# Varying a minibinder against 3-dehydroquinate dehydratase

The target was bacterial 3-dehydroquinate dehydratase.

Target sequence: MEQRLNILVVHGPNLNLLGQRDRDKYGSLTLGEINEQIRLHAAQLGVEVAFFQSNHEGALIDYFQLETSRAADGVLLNPGALIRYAYSFRQALVDLGKPVMEVHMSDIAKTGVNKQINVLDDVRVGQVCGLKEQSYYEGLQQLVAYILQQRA

Starting binder: SLAAVSQELRPIILAFALVLQIYPGGKGRRKKRRLMRGLAKEFKKTQKAQRKAWREERRAKKKQ

In silico complex, binder last:
């Protein structure tokens, strides 16, 4: 394993407003601060990261189709609300064919009463929710461990 | 704490990478598998402890 893993860190709609949202759900860090912390965590694991955020589903789809994205080893993804309806976005991830670790800063917990749809349930390799910015750091570690175990 | 448990995962991840580096391709398959299985068990154990610590920390913040 001489080549470092390359992870796409992708943020969906509205996450450009982190730092201005409900602190109890999303913490106080801006997206830029979160990306910097993800980079530091990745460096400690010997992993390279690339960052992308868009409020536009089509732009996210186009991003995953880039040659550089197709060369990546995995995706650390906060899809925001796209999980509730974005089947085209789901297909883009299926077509990309790389491990997807789904994260959410807020607790998207399912009670036992109602189960909201998540279009990524059968696409993702894991999910971390409700830990604010720590969801990204834990998700990164789980994703990297998953990839390394698959390549054993 | 969350930070402490997260740091415990890092050495295990680096050990995964090291095992793959030491046993490339098909060399030492039996030992590679044994080492990888042991690391996977330790990773899962440590991850479970991390999630427990995070739940306890969140509960403590809500009780303040």
């Amino acid at each position: 394993m001489e080549q470092r893993l390359n992870i796409l860190v992708v943020h969906g709609p509205n996450l450009n407003l982190l730092g201005q949202r409900d602190r109890d759900k999303y913490g106080s860090l801006t997206l830029g601060e979160i990306n910097e912390q993800i980079r530091l965590h990745a460096a400690q694991l010997g992993v390279e990261v690339a960052f992308f955020q868009s409020n536009h589903e089509g732009a996210l789809i186009d991003y995953f189709q880039l040659e550089t994205s197709r060369a990546a080893d995995g995706v650390l993804l906060n899809p925001g609300a796209l999980i509730r309806y974005a089947y085209s976005f789901r297909q883009a991830l299926v077509d990309l064919g790389k491990p997807v670790m789904e994260v959410h800063m807020s607790d998207i917990a399912k009670t036992g009463v109602n189960k909201q749809i998540n279009v990524l349930d059968d696409v993702r390799v894991g999910q971390v929710c409700g830990l604010k910015e720590q969801s990204y750091y834990e998700g990164l570690q789980q994703l990297v461990a998953y990839i390394l175990q698959q390549r054993a | 704490s969350l930070a402490a448990v997260s740091q415990e995962l890092r050495p295990i991840i680096l050990a995964f990478a090291l095992v793959l580096q030491i046993y490339p391709g098909g060399k030492g398959r039996r030992k590679k598998r044994r080492l990888m299985r042991g690391l996977a068990k330790e990773f899962k154990k440590t991850q479970k402890a991390q999630r427990k610590a995070w739940r306890e920390e969140r509960r403590a913040k809500k009780k303040q």

All structures and binding effects here were predicted by a model, so experiments might show something different.

## 1. M36V and R58E

In the starting binder, Met36 rested against the target's Ala152, and Arg58 hydrogen-bonded to the backbone of target Gly130. With M36V and R58E, the modelled interface improved greatly. Val36 only grazed the target, but Glu58 formed a salt bridge with target Lys132. Matching charges probably helped, although neither mutation was tested alone. This variant became the template, the best design so far and the base for further mutations.

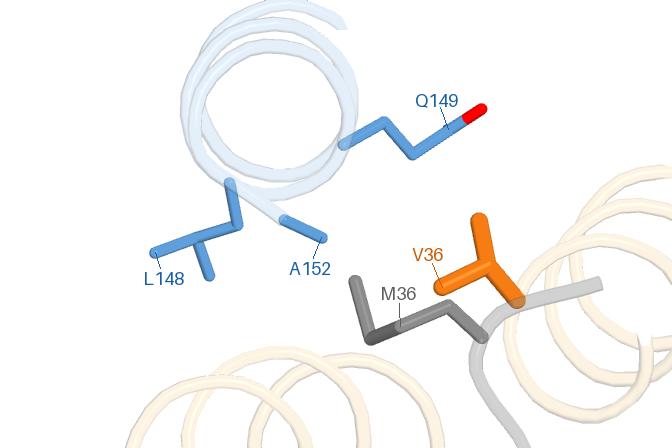
M36V, with the old side chain gray, the new one orange, and target Leu148, Gln149 and Ala152 blue. Only one of the repeated predictions is pictured each time, with dashes for its possible hydrogen bonds; the discussion ignores those that don't recur across predictions.

## 2. A40Y, Q47T and W54S

Binder Ala40 brushed target Gln149, Gln47 hydrogen-bonded to target Glu138, Gln141 and Gln142, and Trp54 lay across target Leu131, Lys132 and Gln134. Replacing all three sharply reduced predicted binding. The model could not place the variant reliably, leaving no contacts to interpret, and the template stayed.

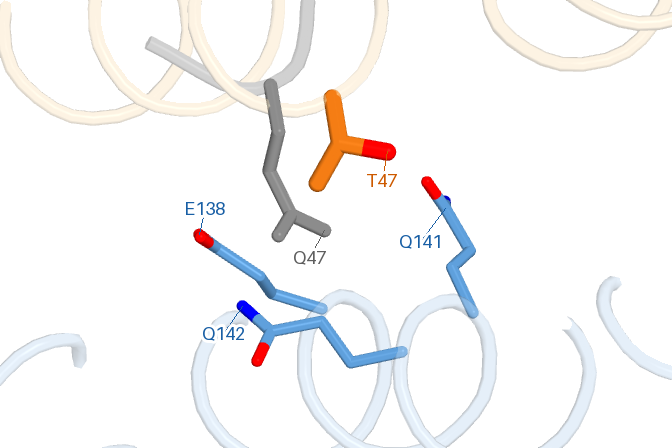
Q47T beside target Glu138, Gln141 and Gln142.

## 3. L20S, V36I and F43V

The binder's Leu20 sat against target Leu148, Arg151 and Ala152, Val36 skimmed target Gln149 and Ala152, and Phe43 covered target Gln141, Gln142 and Ala145. By the model, the triple mutant was far less likely to bind. No dependable pose emerged, perhaps because two large hydrophobic side chains had shrunk at once.

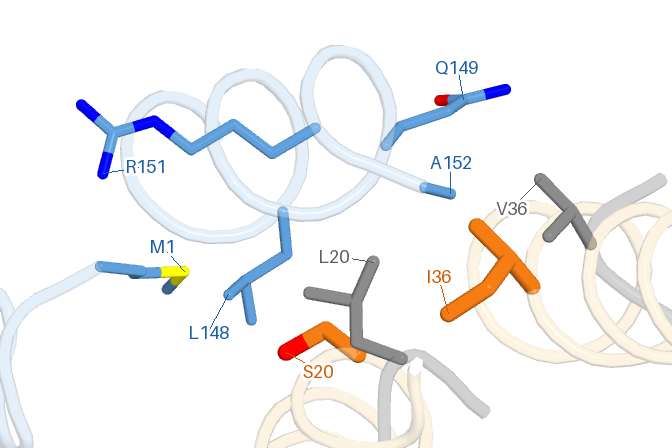
L20S and V36I with target Met1, Leu148, Gln149, Arg151 and Ala152.

## 4. L14V, F16L and E58Y

This step changed the binder's Leu14, which lightly touched target Met1 and Leu45, Phe16, which leaned on target Leu148 and Gln149, and Glu58, the partner of target Lys132. The predicted effect was strongly negative. Leu16 kept its neighbours and added target Ala145, but Val14 had no lasting contact, and Tyr58 merely brushed target Asp24 and Lys132. Losing the salt bridge plausibly contributed.

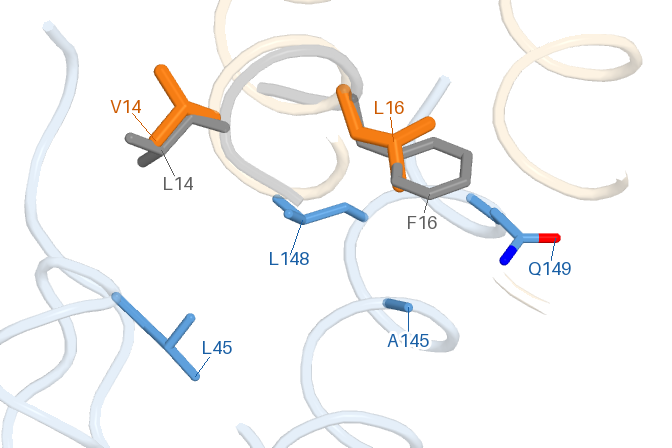
F16L and L14V with target Leu45, Ala145, Leu148 and Gln149.

## 5. L9A

Binder Leu9 lay against target Gln141. Trimming it to alanine improved predicted binding, and L9A entered the template. Ala9 hardly reached the target, but binder Leu2 now met target Gln134, the Ser6 backbone hydrogen-bonded to target Gln141, and Gln7 bonded to target Gln44. The first helix may have settled differently, outweighing binder Gln47's lost bond to the target's Glu138 backbone.

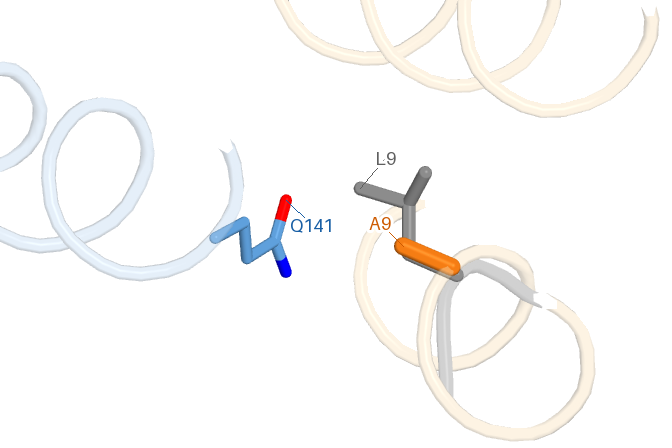
L9A beside target Gln141.

## 6. W54V

The binder's Trp54 spanned target Leu131, Lys132 and Gln134, and hydrogen-bonded to the Leu131 backbone. With valine there, the modelled interface deteriorated badly. Val54 reached only Leu131, and nearby binder Gln50 and Arg51 lost contacts too. A small branched side chain apparently could not cover this loop as the broad indole ring had.

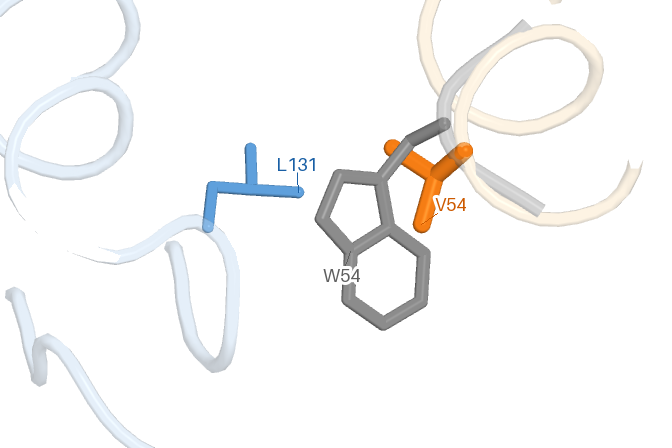
W54V near target Leu131, with the old binder overlaid on the new pose.

## 7. S6A

Binder Ser6 hydrogen-bonded to target Gln141 through its backbone. After S6A, predicted binding was essentially unchanged, and the template was kept. Ala6 made the same bond, which suggested that the serine hydroxyl was dispensable.

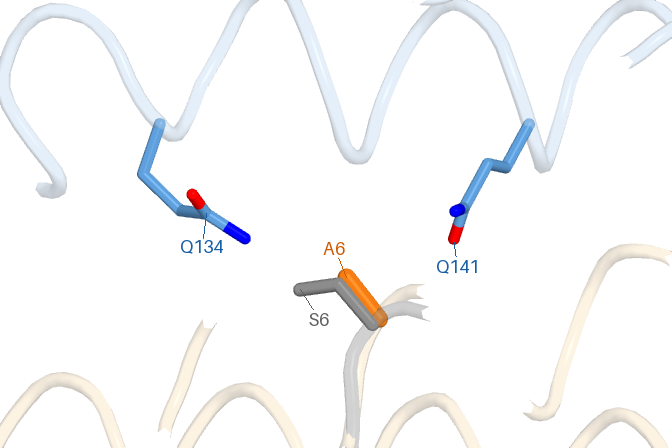
S6A with target Gln134 and Gln141.

## 8. Q47F and W54F

Phenylalanine replaced both binder Gln47, hydrogen-bonded to target Gln141 and Gln142, and Trp54, on the target's Leu131 loop. Predicted binding was greatly reduced. Phe47 pressed against target Glu138, Gln141 and Gln142 without hydrogen bonds, while Phe54 lost target Gln134 and the bond to Leu131. Packing alone seemed a poor substitute for the polar interactions, though the blame could not be divided.

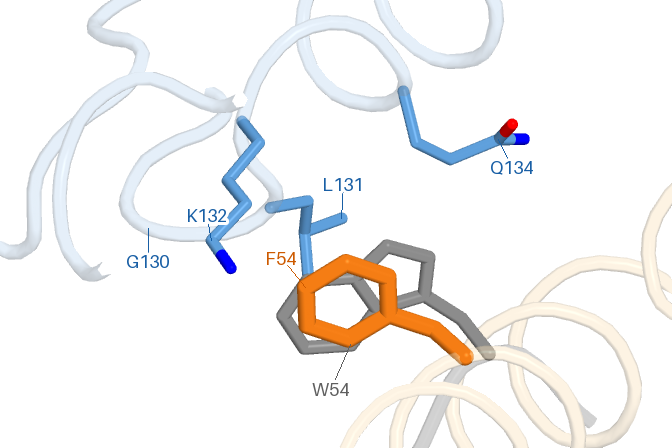
W54F with target Gly130, Leu131, Lys132 and Gln134.

## 9. A9L, I13V and Q47M

All three binder positions bordered target Gln141: Ala9 grazed it, Ile13 lay against it and target Leu45, and Gln47 bonded to it and target Gln142. The predicted effect was negative. Leu9 reached target Leu45 and Gln141, Val13 shifted to target Leu148, and Met47 made contact without hydrogen bonds. Those missing bonds may have mattered, as may the loss of some contacts gained in step 5.

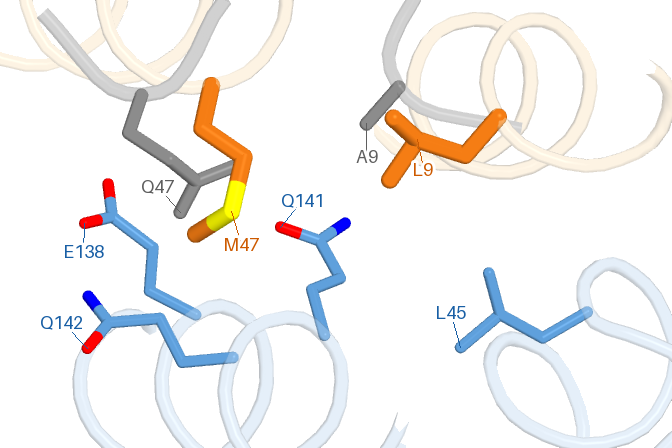
Q47M and A9L with target Leu45, Glu138, Gln141 and Gln142.

## 10. R10K, F43I and R51K

In the template, Arg10 touched target Gln44 and Leu45 and bonded to the Gln44 backbone, while Phe43 covered target Gln141, Gln142 and Ala145. Binder Arg51 lay on target Leu131 and formed a salt bridge with target Glu138. Together, the mutations made binding much less likely, by the model. There was no trustworthy pose to explain why, but preserving charge and hydrophobic character had not sufficed.

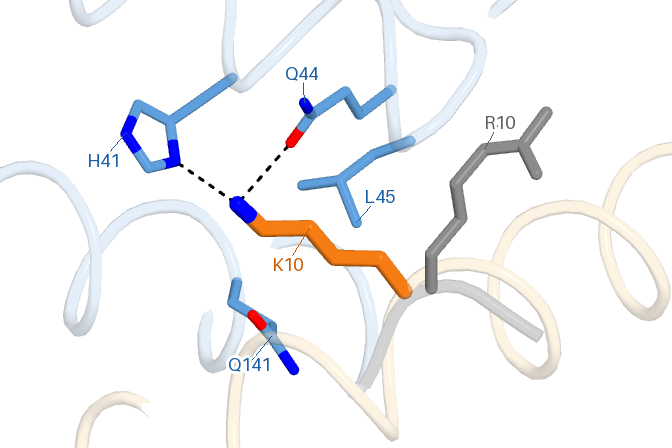
R10K with target His41, Gln44, Leu45 and Gln141.

## 11. A9N, L20M and R51A

Here the binder changed at Ala9, beside target Gln141, at Leu20, against target Leu148, Arg151 and Ala152, and at Arg51, paired with target Glu138. Predicted binding fell steeply. The variant's placement was uncertain, so removal of the salt bridge remained only one possible cause.

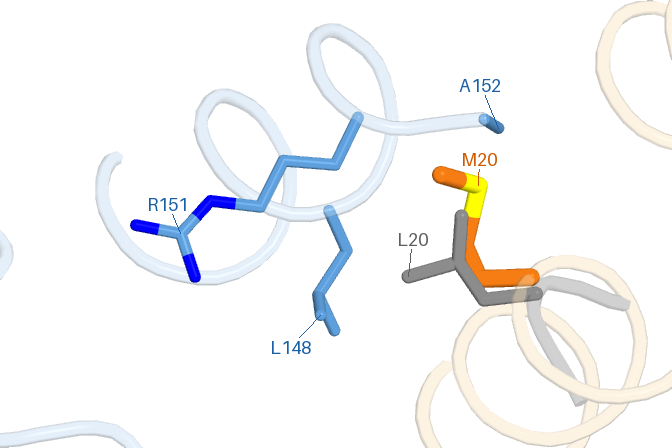
L20M near target Leu148, Arg151 and Ala152, with the variant overlaid on the earlier pose.

## 12. Q7N, L14V and R51Y

Binder Gln7 hydrogen-bonded to target Gln44, Leu14 skimmed target Leu45, and Arg51 engaged target Leu131 and Glu138. The modelled interface deteriorated markedly when they were replaced. The shorter Asn7 lost its bond, Val14 made no consistent contact, and Tyr51 kept Leu131 but lost the salt bridge. Reach and charge may both have counted.

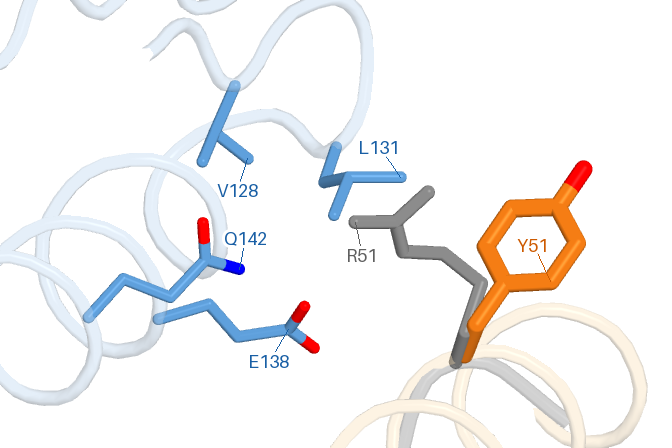
R51Y with target Val128, Leu131, Glu138 and Gln142.

## 13. L20N

This step changed only binder Leu20, which nestled against target Leu148, Arg151 and Ala152. The predicted effect was severely negative, and the model found no convincing pose. Asparagine is close to leucine in size but polar, so this patch probably needed hydrophobic contact.

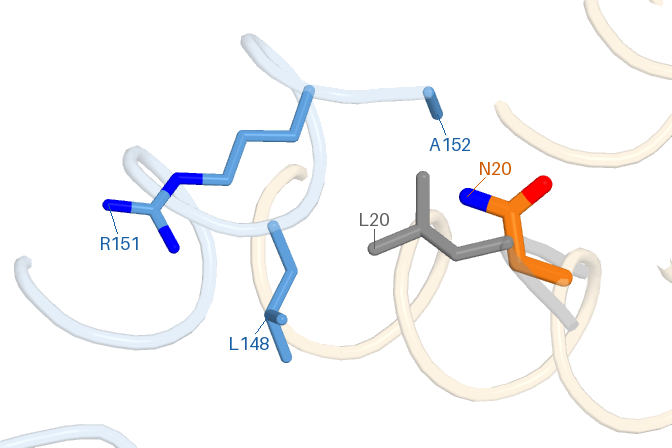
L20N near target Leu148, Arg151 and Ala152, with the variant superimposed on the earlier pose.

## 14. W54M

Methionine took the place of binder Trp54 over target Leu131, Lys132 and Gln134. By the model, this variant was far less likely to bind. Like valine, Met54 touched only Leu131, and binder Gln7, Gln50 and Arg51 also lost contacts. Hydrophobicity without the broad ring appeared insufficient.

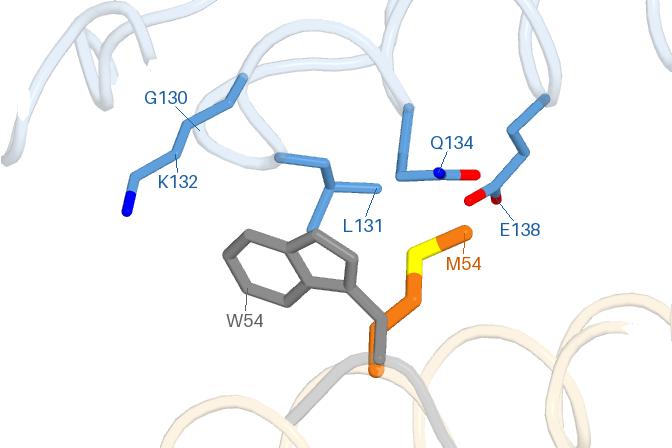
W54M with target Gly130, Leu131, Lys132, Gln134 and Glu138.

## 15. L2V, R10K and I13V

On the binder's first helix, Leu2 met target Gln134, Arg10 held target Gln44 and Leu45, and Ile13 contacted target Leu45 and Gln141. Shortening all three reduced predicted binding. Val2 scarcely reached Gln134, Lys10 touched Gln44 without the backbone bond, and Val13 kept only Leu45. Several small losses probably added up.

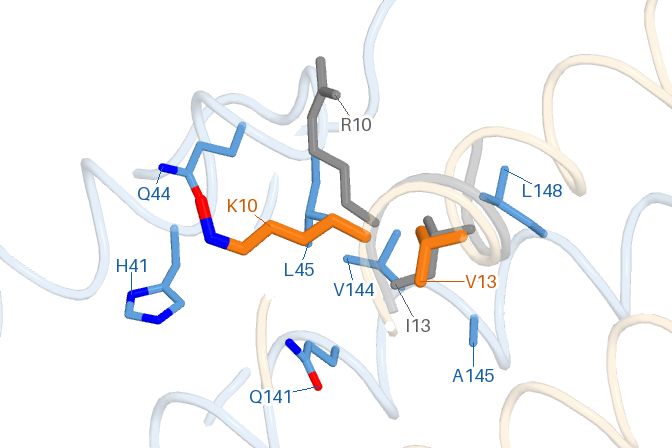
I13V and R10K with target His41, Gln44, Leu45, Gln141, Val144, Ala145 and Leu148.

## 16. A9I, R10T and F16M

On the same helix, Ala9 grazed target Gln141, Arg10 touched target Leu45 and bonded to the target's Gln44 backbone, and Phe16 leaned on target Leu148 and Gln149. The modelled interface improved, and all three mutations joined the template. Ile9 sat against Gln141, Thr10 retained Gln44 and Leu45 without the bond, and Met16 added target Ala145.

The contacts gained in step 5 disappeared, but binder Leu14 and Ala17 settled against target Leu45 and Leu148, respectively, and binder Arg33 bonded to the target's Ala152 backbone. Closer hydrophobic packing may have explained the gain, though no single mutation could be credited.

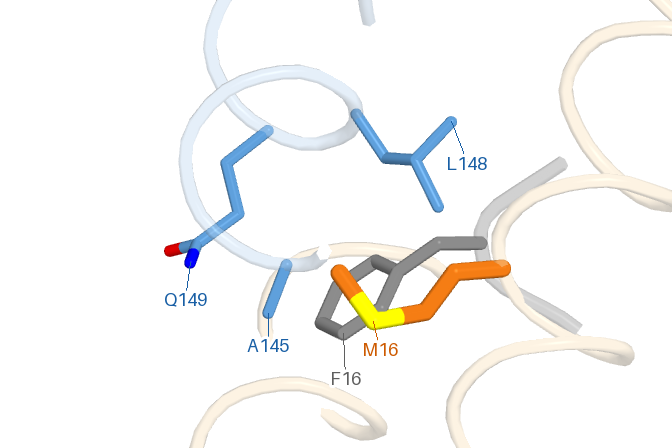
F16M with target Ala145, Leu148 and Gln149.

## 17. I13V and W54F

In the new template, Ile13 touched target Leu45 and Gln141, and Trp54 covered target Leu131, Lys132 and Gln134. The pair of mutations had a negative predicted effect. Val13 lost Gln141 and Phe54 lost Lys132, suggesting that one or both smaller side chains covered too little surface.

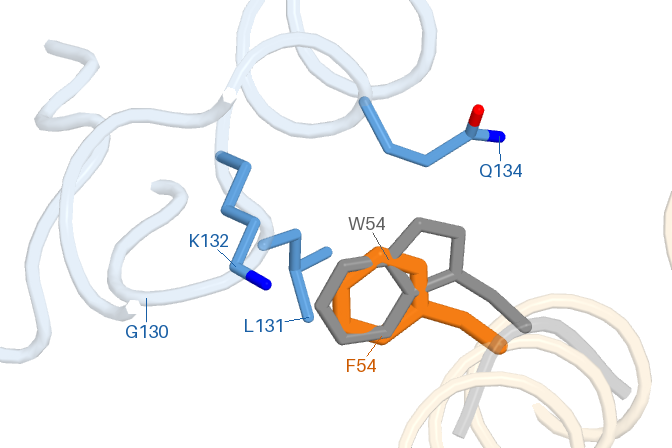
W54F beside target Gly130, Leu131, Lys132 and Gln134.

## 18. V36N

Binder Val36 by now rested against target Gln149 and Ala152. With asparagine there, predicted binding was reduced. Asn36 only brushed those residues, and binder Thr10, Leu14 and Arg33 lost contacts as well. A nonpolar side chain seemed better suited to seating this end of the target.

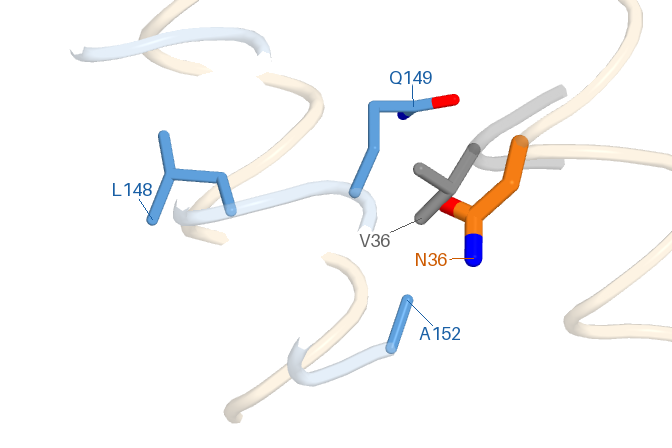
V36N with target Leu148, Gln149 and Ala152.

## The best design and what the predictions favored

The best design came from step 16 and differed from the start by L9I, R10T, F16M, M36V and R58E. By the model, it was far more likely to bind than the start, and its interface was predicted with confidence.

Final binder: SLAAVSQEITPIILAMALVLQIYPGGKGRRKKRRLVRGLAKEFKKTQKAQRKAWREEERAKKKQ

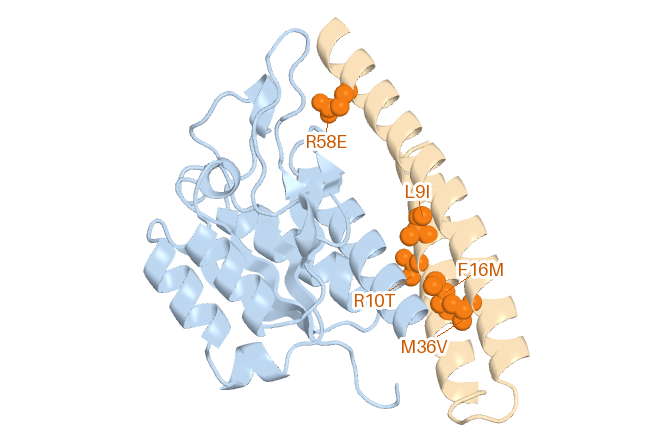
The final complex, with the target pale blue, the binder pale orange and side chains that differ from the start as orange spheres.

The predictions favored a hydrophobic binder face along target Leu45, Ala145, Leu148 and Ala152, supplied by Ile13, Leu14, Met16, Leu20, Val36 and Phe43. Single mutations supported this at positions 20 and 36, where asparagine was unfavorable. Over the target's Leu131 loop, they favored tryptophan at binder position 54, where valine and methionine each fell far short.

Polar target residues appeared to want matching partners, although this evidence came from combined mutations: binder Gln47 for hydrogen bonds to target Gln141 and Gln142, Arg51 opposite target Glu138, and Glu58 opposite target Lys132. Binder position 6 tolerated alanine, and the preference at position 9 seemed to depend on its neighbours. The changes to avoid, by the model, were making the hydrophobic face polar, shrinking Trp54 and, less certainly, shortening Ile13, Leu14 or Phe43 or giving up those polar pairings.